Substitutions in a minibinder against a Prunus B3 domain-containing protein

The target was a B3 domain-containing protein from Prunus: MDSALPENIKEVIHNFDGSDGAFVDRLSLTSDGHIQMPGKRLDADILHPEEKETLNAKHKMVVWFFGRGPEPEEEYLQMLNLVKYDNGTYSFEQGWDKVVKRSKLKNGDTIDLWSFVEKIDEENKKKNGPSFHRYFIMAKERPLRMCKWCHCTECSIF

The starting minibinder was: GIKKKVVLLVAENITDELKDDKKYPRKMRKLLKQVKKAKTDKQLVSIMKQIIKVLKDYDAQYGEASGLQTSFIIKRLRNLIASQ

Backbone model:
Amino acid sequence: MDSALPENIKEVIHNFDGSDGAFVDRLSLTSDGHIQMPGKRLDADILHPEEKETLNAKHKMVVWFFGRGPEPEEEYLQMLNLVKYDNGTYSFEQGWDKVVKRSKLKNGDTIDLWSFVEKIDEENKKKNGPSFHRYFIMAKERPLRMCKWCHCTECSIF
Amino acid sequence: GIKKKVVLLVAENITDELKDDKKYPRKMRKLLKQVKKAKTDKQLVSIMKQIIKVLKDYDAQYGEASGLQTSFIIKRLRNLIASQ
Repeated sequence: MDSALPENIKEVIHNFDGSDGAFVDRLSLTSDGHIQMPGKRLDADILHPEEKETLNAKHKMVVWFFGRGPEPEEEYLQMLNLVKYDNGTYSFEQGWDKVVKRSKLKNGDTIDLWSFVEKIDEENKKKNGPSFHRYFIMAKERPLRMCKWCHCTECSIF
Repeated sequence: GIKKKVVLLVAENITDELKDDKKYPRKMRKLLKQVKKAKTDKQLVSIMKQIIKVLKDYDAQYGEASGLQTSFIIKRLRNLIASQ
């Protein structure tokens, strides 16, 4: 179980002293540059009860988003709102345009989304929200496709 | 270590999010340079405390009109300070 995370994802989580690393979903950008996450995995396996309470009551929750630009050293953090819609799906709002710009995301790009939490010192108590911060990690991947010139790929498997 | 990279990432995000063209971006750019030069956890703690002061002053001046979630960021920095 502990070795289910890719090594690069484990490294990011470790750098932030995080825990509860998990795969969230594989997503494609829509033509208008947004993503939409089905709620199944988030609701069932990932979000803590206090996060679900916050999202059900306030419809949004502030999170951190760890991304990379085209070059390895172009790592960044972006503050976003995770938003839950009435139909039970989720998206990112307030700052997602900066993610698209900084990571050079294009229509049709596929991303893998991972998440983890970092505990927050209880002495910093505000009455609102969970006792931890939620982080998401983006792993950018191109859509899997066959080479249109030769129709050969090592990853082309029925 | 790891704390310096996280402090840098957070400080860069704060610098990008501040809307005031004068006082606060100037203060943050100076502090960002200090993060880059810092070599000890004690130096990073001192710098983070100064960043928290900037955020509190910013929040006091602009309040809700700023759009910046200062309490969220301050909690993050305090957690880094506590983890040493």

All structures and effects on binding described here were computed, and none was measured in an experiment.

The first variant carried I2L in binder helix 1, where Ile2 rested against target Asn15. The substitution was predicted to be roughly affinity-neutral, so the starting design remained the running best. Leucine made the same contact, suggesting that the branching of the side chain mattered little here.

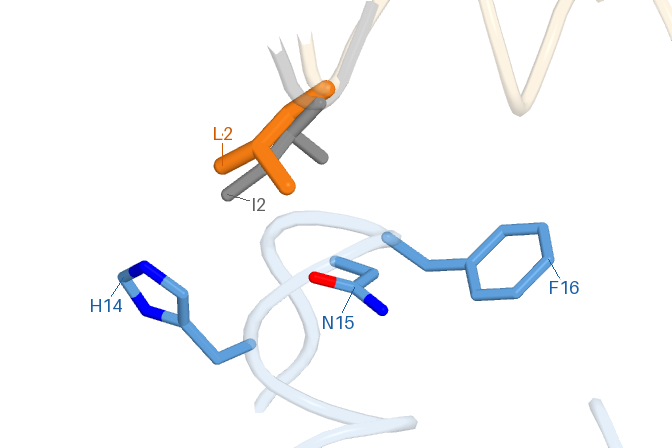
I2L is shown with the old side chain in gray, the new one in orange, and target His14, Asn15 and Phe16 in blue. These views use one predicted model apiece and draw its polar contacts as dashes; the discussion ignores those that don't recur across predictions.

L9S replaced a helix 1 leucine nestled among target Phe16, Glu75, Tyr76 and Leu77. The variant's predicted affinity sank far below the running best. Serine reached only Leu77, the binder shifted, and its Glu17, Phe72 and Asn79 each lost a contact. A small polar side chain probably could not fill the space that leucine had occupied.

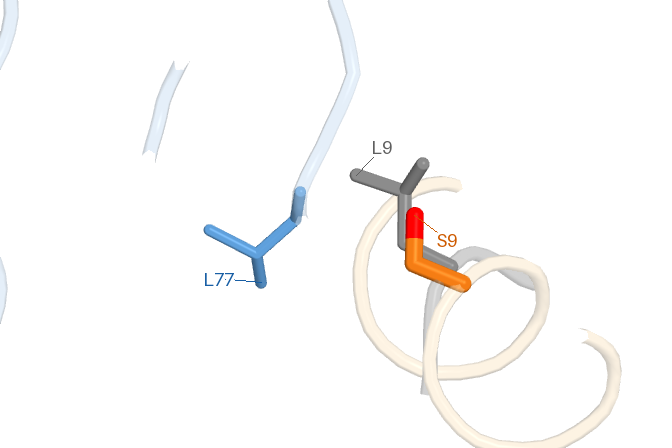
L9S is shown beside target Leu77, with the old binder laid onto the new pose.

L9I exchanged the same leucine for its isomer. This made predicted binding much weaker. The complex could not be modelled with confidence, so there were no reliable contacts to interpret. Together with the serine result, it suggested that the site needed leucine's shape as well as its hydrophobicity.

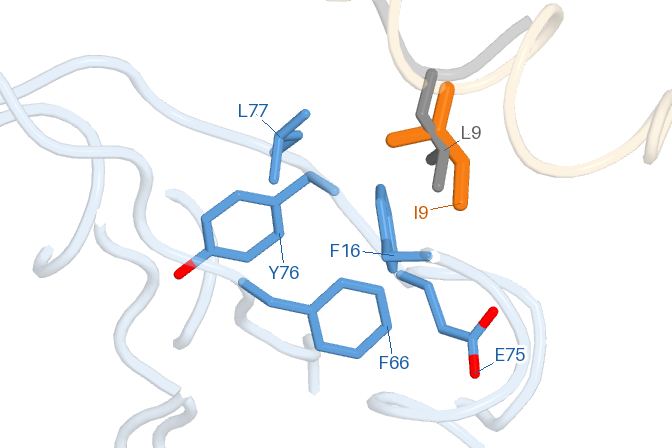
L9I is shown among target Phe16, Phe66, Glu75, Tyr76 and Leu77.

I2N put an amide in place of the isoleucine lying against target Asn15. The variant was predicted to bind tighter and became the running best. Asn2 kept that contact and added a backbone-to-backbone hydrogen bond with Asn15, while the backbone of binder Gly1 bonded to target Asp17. The benefit may have come from how the N-terminus settled against the target.

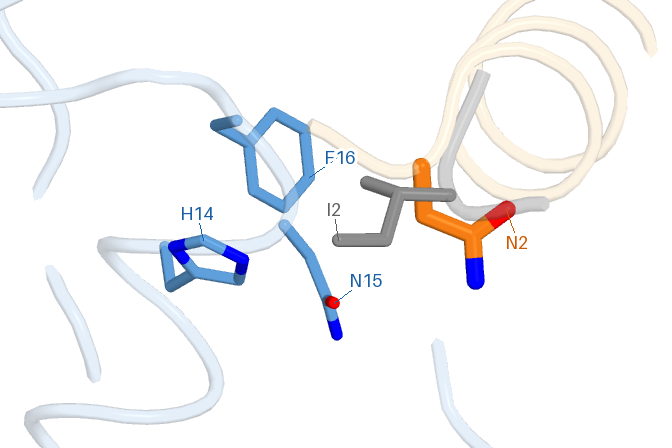
I2N is shown beside target His14, Asn15 and Phe16.

F72M changed the helix 4 phenylalanine that covered target Val62, Val63, Trp64, Met79 and His133. Against the running best, this was modelled as an about equally good binder, and it was not kept. Methionine reached the same residues, so a large hydrophobic side chain apparently sufficed without an aromatic ring.

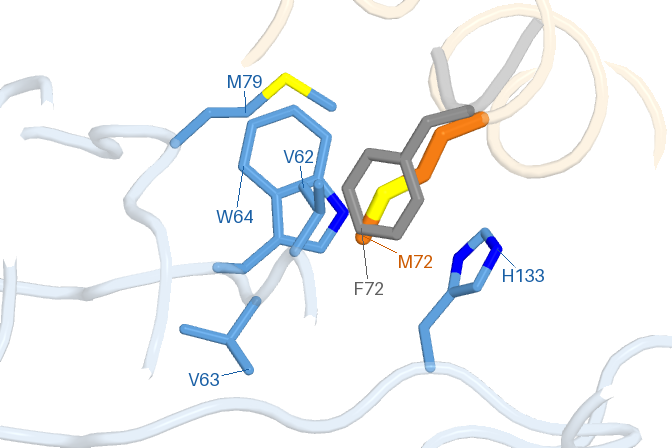
F72M is shown against target Val62, Val63, Trp64, Met79 and His133.

L68I altered a binder loop residue that only grazed target Met79. The variant roughly kept its predicted affinity, and Leu68 stayed. Isoleucine made no lasting contact with the target, and there had probably been little to lose.

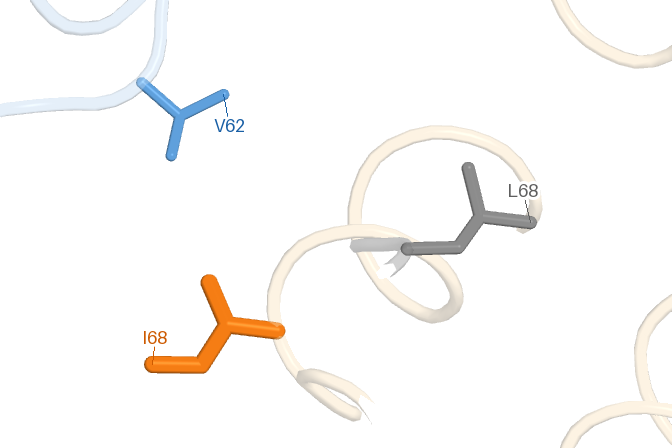
L68I is shown near target Val62, with the old binder laid onto the new pose.

E12W replaced a helix 1 glutamate that just brushed target Glu75. The substitution was computed to be affinity-reducing. Tryptophan found no stable partner, although binder Arg76 regained a contact with target Trp64. The contacts did not explain the loss, though a large ring left without a partner may have been unfavorable.

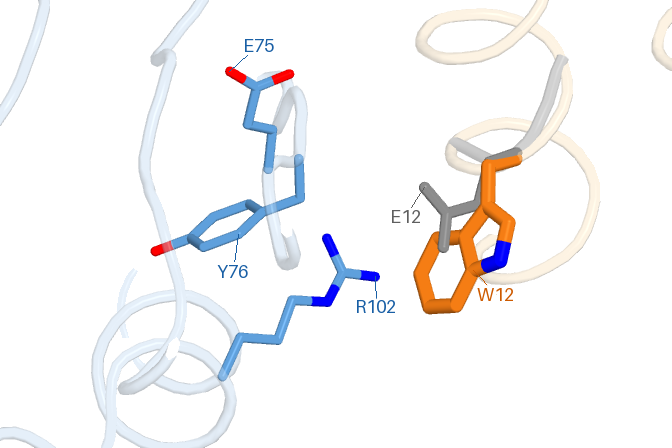
E12W is shown near target Glu75, Tyr76 and Arg102.

I73W enlarged a helix 4 residue that lay against target Trp64 and Met79. Predicted affinity fell below the running best. Tryptophan touched the same pair, but the backbone hydrogen bonds from binder Gly1 and Asn2 disappeared. The extra bulk may have disturbed the seating of helix 1.

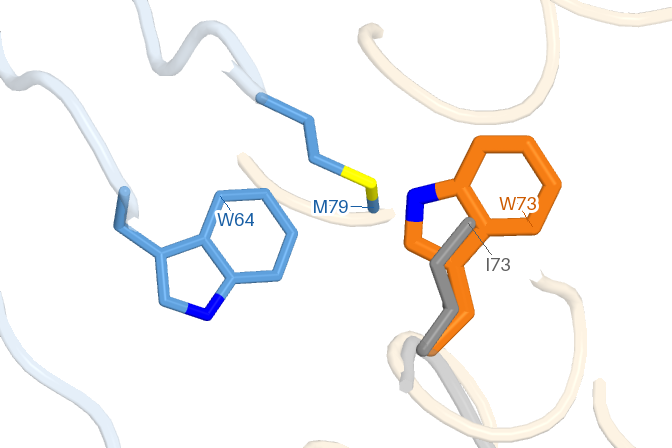
I73W is shown against target Trp64 and Met79.

Q69P changed a binder loop glutamine that leaned on target Val62. It made predicted binding stronger and joined I2N in the running best. Proline contacted both Val62 and Met79, and binder Val10, Asn13 and Glu17 gained contacts with target Trp64, Leu77 and Met79, respectively. The nonpolar ring probably suited this hydrophobic patch, and its restricted backbone may have steadied the loop.

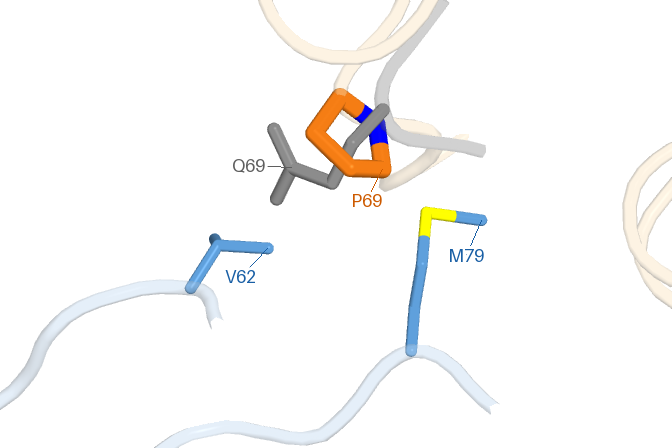
Q69P is shown against target Val62 and Met79.

E17D and I73K came together. In helix 1, Glu17 had a hydrogen bond to target Gln78 and a salt bridge with target Lys98, and both it and binder Ile73 touched target Met79. This variant was predicted to bind far more weakly than the running best. The shorter Asp17 kept only the salt bridge, Lys73 still lay on Met79, and binder Asn2 and Val10 lost their contacts. Reduced reach and a charge beside a hydrophobic patch were both plausible causes, but the pair did not separate them.

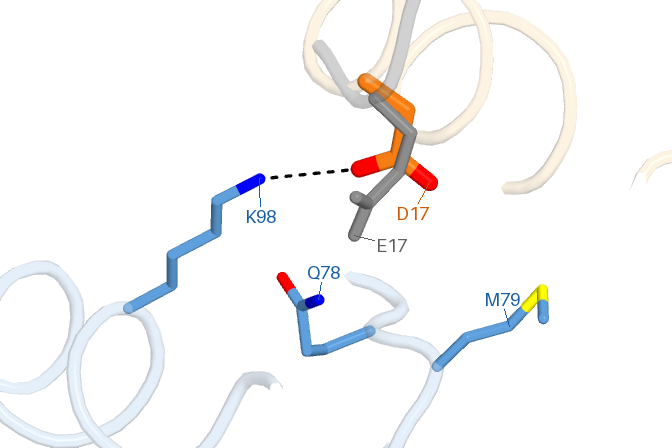
E17D is shown beside target Gln78, Met79 and Lys98.

A82G removed the methyl group from a helix 4 alanine with no consistent target contact. The variant was predicted to be about as good a binder as the running best and was set aside. Glycine made no lasting contact either, which probably explained the indifference.

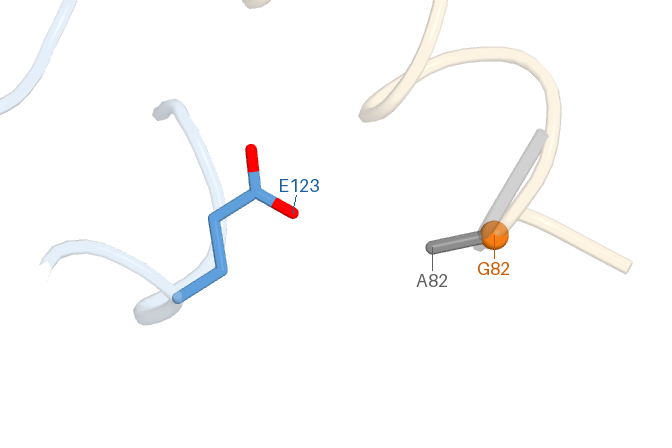
A82G is shown near target Glu123.

V10S and K75Q changed a helix 1 valine resting on target Trp64 and a helix 4 lysine that skimmed target Ile120, Ser131 and His133. The variant lost a great deal of predicted affinity. Ser10 only grazed target Phe16 and Trp64, the pose shifted, and the binder's N-terminal hydrogen bonds broke. Gln75 hydrogen-bonded to target Asn124 and the backbone of Lys119 and Asp121, but these bonds did not rescue the design. Losing the valine's hydrophobic contact may have mattered, although neither substitution was tested alone.

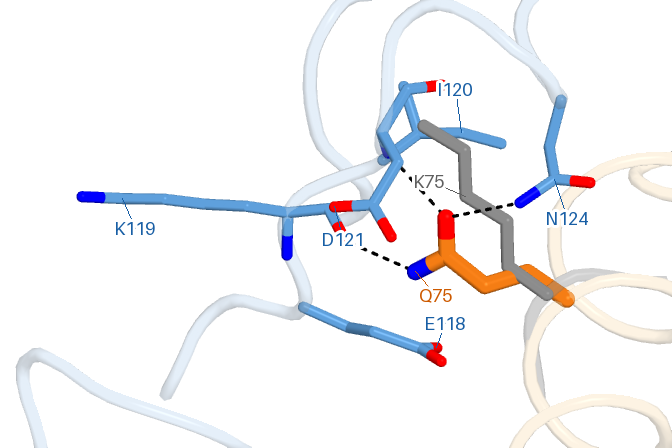
K75Q is shown with target Glu118, Lys119, Ile120, Asp121 and Asn124, with the old binder laid onto the new pose.

R76V removed a helix 4 arginine that lay on target Trp64, formed a salt bridge with Glu118 and hydrogen-bonded to Tyr135. The substitution was predicted to reduce affinity. Valine touched target Trp64 and His133 but made neither polar interaction, and binder Phe72 lost touch with target Val63. Arginine probably suited the site because it offered both a nonpolar stem and a charged tip.

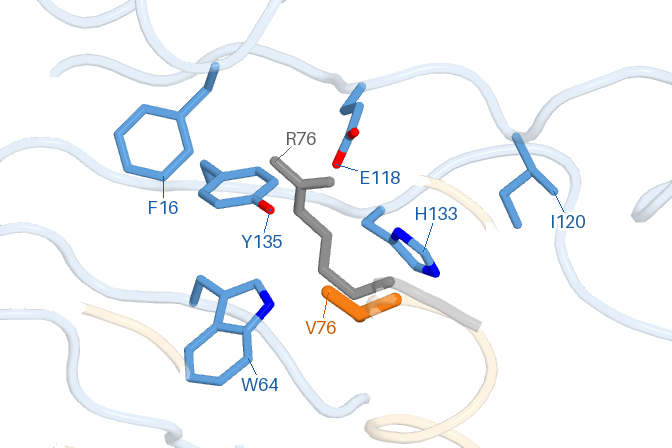
R76V is shown among target Phe16, Trp64, Glu118, Ile120, His133 and Tyr135.

R78Y replaced another helix 4 arginine, this one without a regular partner on the target. Predicted affinity stayed about level with the running best, which kept Arg78. Tyrosine just reached target Asn124, and binder Val10 lost its contact with target Trp64. The ring was probably too peripheral to contribute.

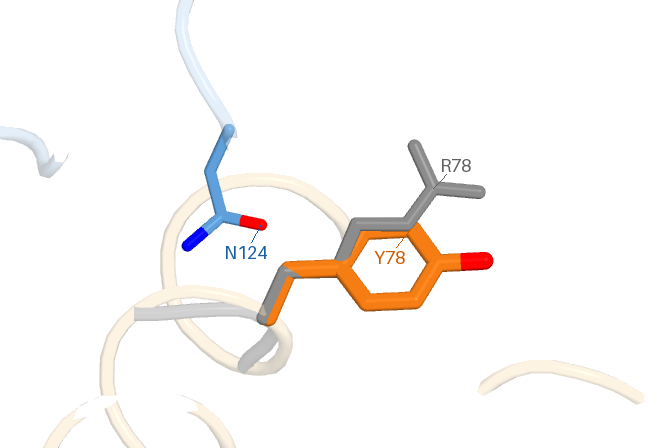
R78Y is shown near target Asn124.

N13S and K75A shortened two side chains. Asn13, in helix 1, had touched target Leu77 and hydrogen-bonded to its backbone, while binder Lys75 had only glancing contacts with target Ile120, Ser131 and His133. The pair made predicted binding stronger, and both entered the running best. Ser13 preserved the hydrogen bond, and binder Ala75, Ser71 and Arg78 met target Lys125, Lys126 and Asn124, respectively. Binder Asn2 traded its backbone-to-backbone bond for another hydrogen bond to target Asn15, while Gly1 and Val10 lost their contacts. Removing a long, positive side chain may have let the lysine-rich target loop approach, but the gain could not be assigned to either substitution.

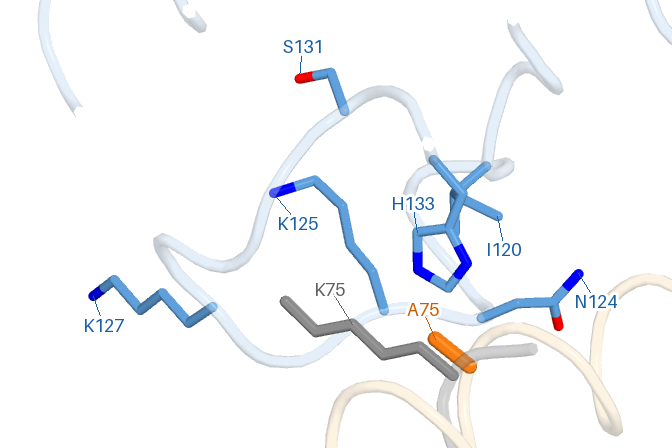
K75A is shown with target Ile120, Asn124, Lys125, Lys127, Ser131 and His133.

S13I and A82N changed the serine bonded to the backbone of target Leu77 and an alanine that now brushed target Asn124. The variant and the running best were predicted to bind about the same, and neither substitution was kept. Ile13 gave up the hydrogen bond and leaned on target Gln78, which lost its bond to binder Glu17. Meanwhile, Asn82 bonded to Asn124 and the binder's N-terminal backbone bonds returned. Gains and losses may have cancelled.

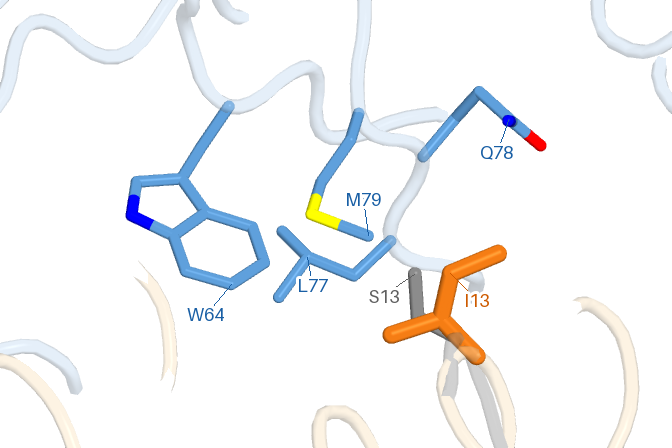
S13I is shown beside target Trp64, Leu77, Gln78 and Met79.

V6Y and D16Q both lay in helix 1, where Val6 sat against target Phe16 and Asp16 formed a salt bridge with target Lys98. Compared with the running best, this was modelled as a much weaker binder. Tyr6 kept the Phe16 contact and hydrogen-bonded to target Asn15, while Gln16 scarcely reached target Lys98 and Arg102. The missing salt bridge, crowding by tyrosine, or both could have been responsible.

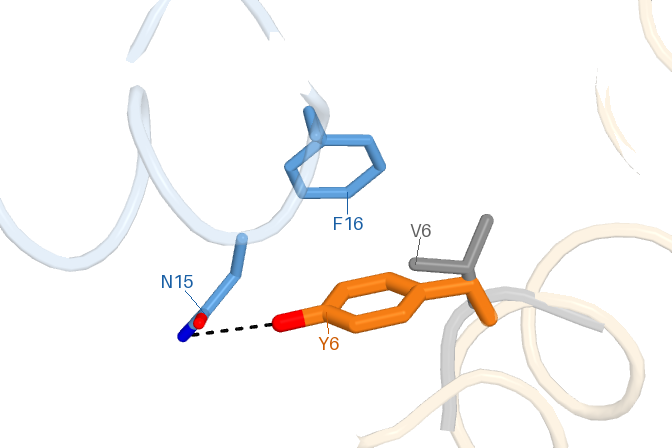
V6Y is shown beside target Asn15 and Phe16.

N2I restored the starting residue where Asn2 touched and hydrogen-bonded to target Asn15. The variant roughly kept its predicted affinity, and Asn2 stayed. Ile2 made no lasting contact, but binder Lys3 now touched target Asn15 and bonded to the backbone of target His14, perhaps compensating. Asparagine's earlier advantage thus seemed to depend on the surrounding design.

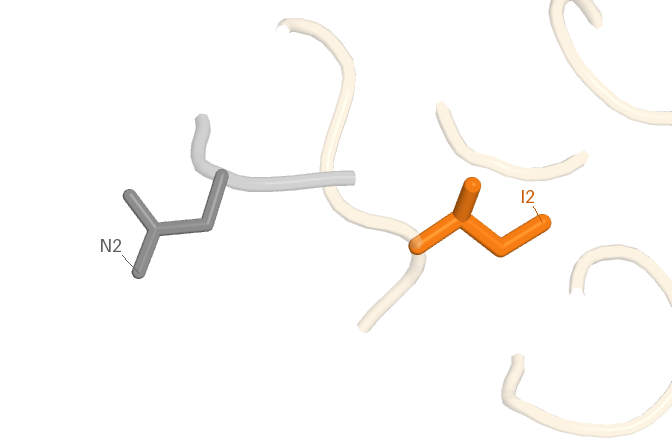
N2I is shown with the old binder laid onto the new pose and no target residue close enough to draw.

The best design overall combined I2N, N13S, Q69P and K75A. Its interface was modelled with confidence, and it was predicted to bind far better than the start.

Its sequence was: GNKKKVVLLVAESITDELKDDKKYPRKMRKLLKQVKKAKTDKQLVSIMKQIIKVLKDYDAQYGEASGLPTSFIIARLRNLIASQ

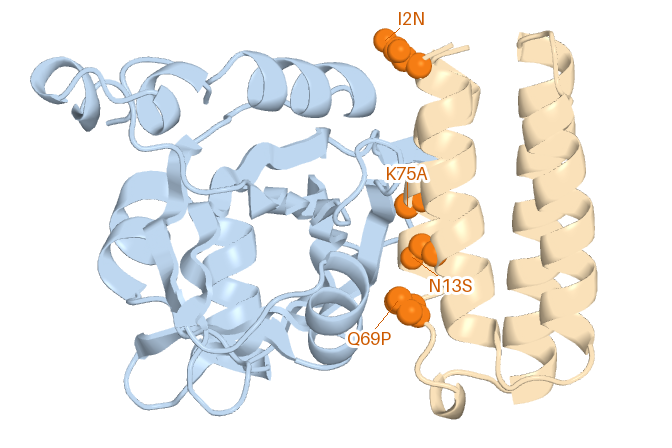
The whole final complex is shown with the target in pale blue, the binder in pale orange, and side chains that differ from the start as orange spheres.

On binder helix 1, the predictions favored leucine at position 9, fitted against target Phe16 and Glu75 to Leu77, where both serine and isoleucine were very costly. Paired substitutions gave less direct support for valines at 6 and 10, serine at 13 bonding to the backbone of target Leu77, aspartate at 16 facing target Lys98, and glutamate at 17 reaching target Gln78. Asparagine at 2 helped in one setting and was dispensable in another.

In the binder's loop and helix 4, they favored nonpolar cover for target Val62, Trp64 and Met79, with proline at 69, phenylalanine or methionine at 72, and isoleucine at 73. They also favored arginine at 76 for target Glu118 and Tyr135 and, in combination with Ser13, alanine at 75 beside the target's lysine-rich loop. Binder Asn79 hydrogen-bonded to that region but was never varied, while the changes at 68, 78 and 82 offered little. The predictions argued against tryptophan at 12 or 73, against losing the polar contacts of Arg76, and against trading snug hydrophobic contacts or salt bridges for new hydrogen bonds.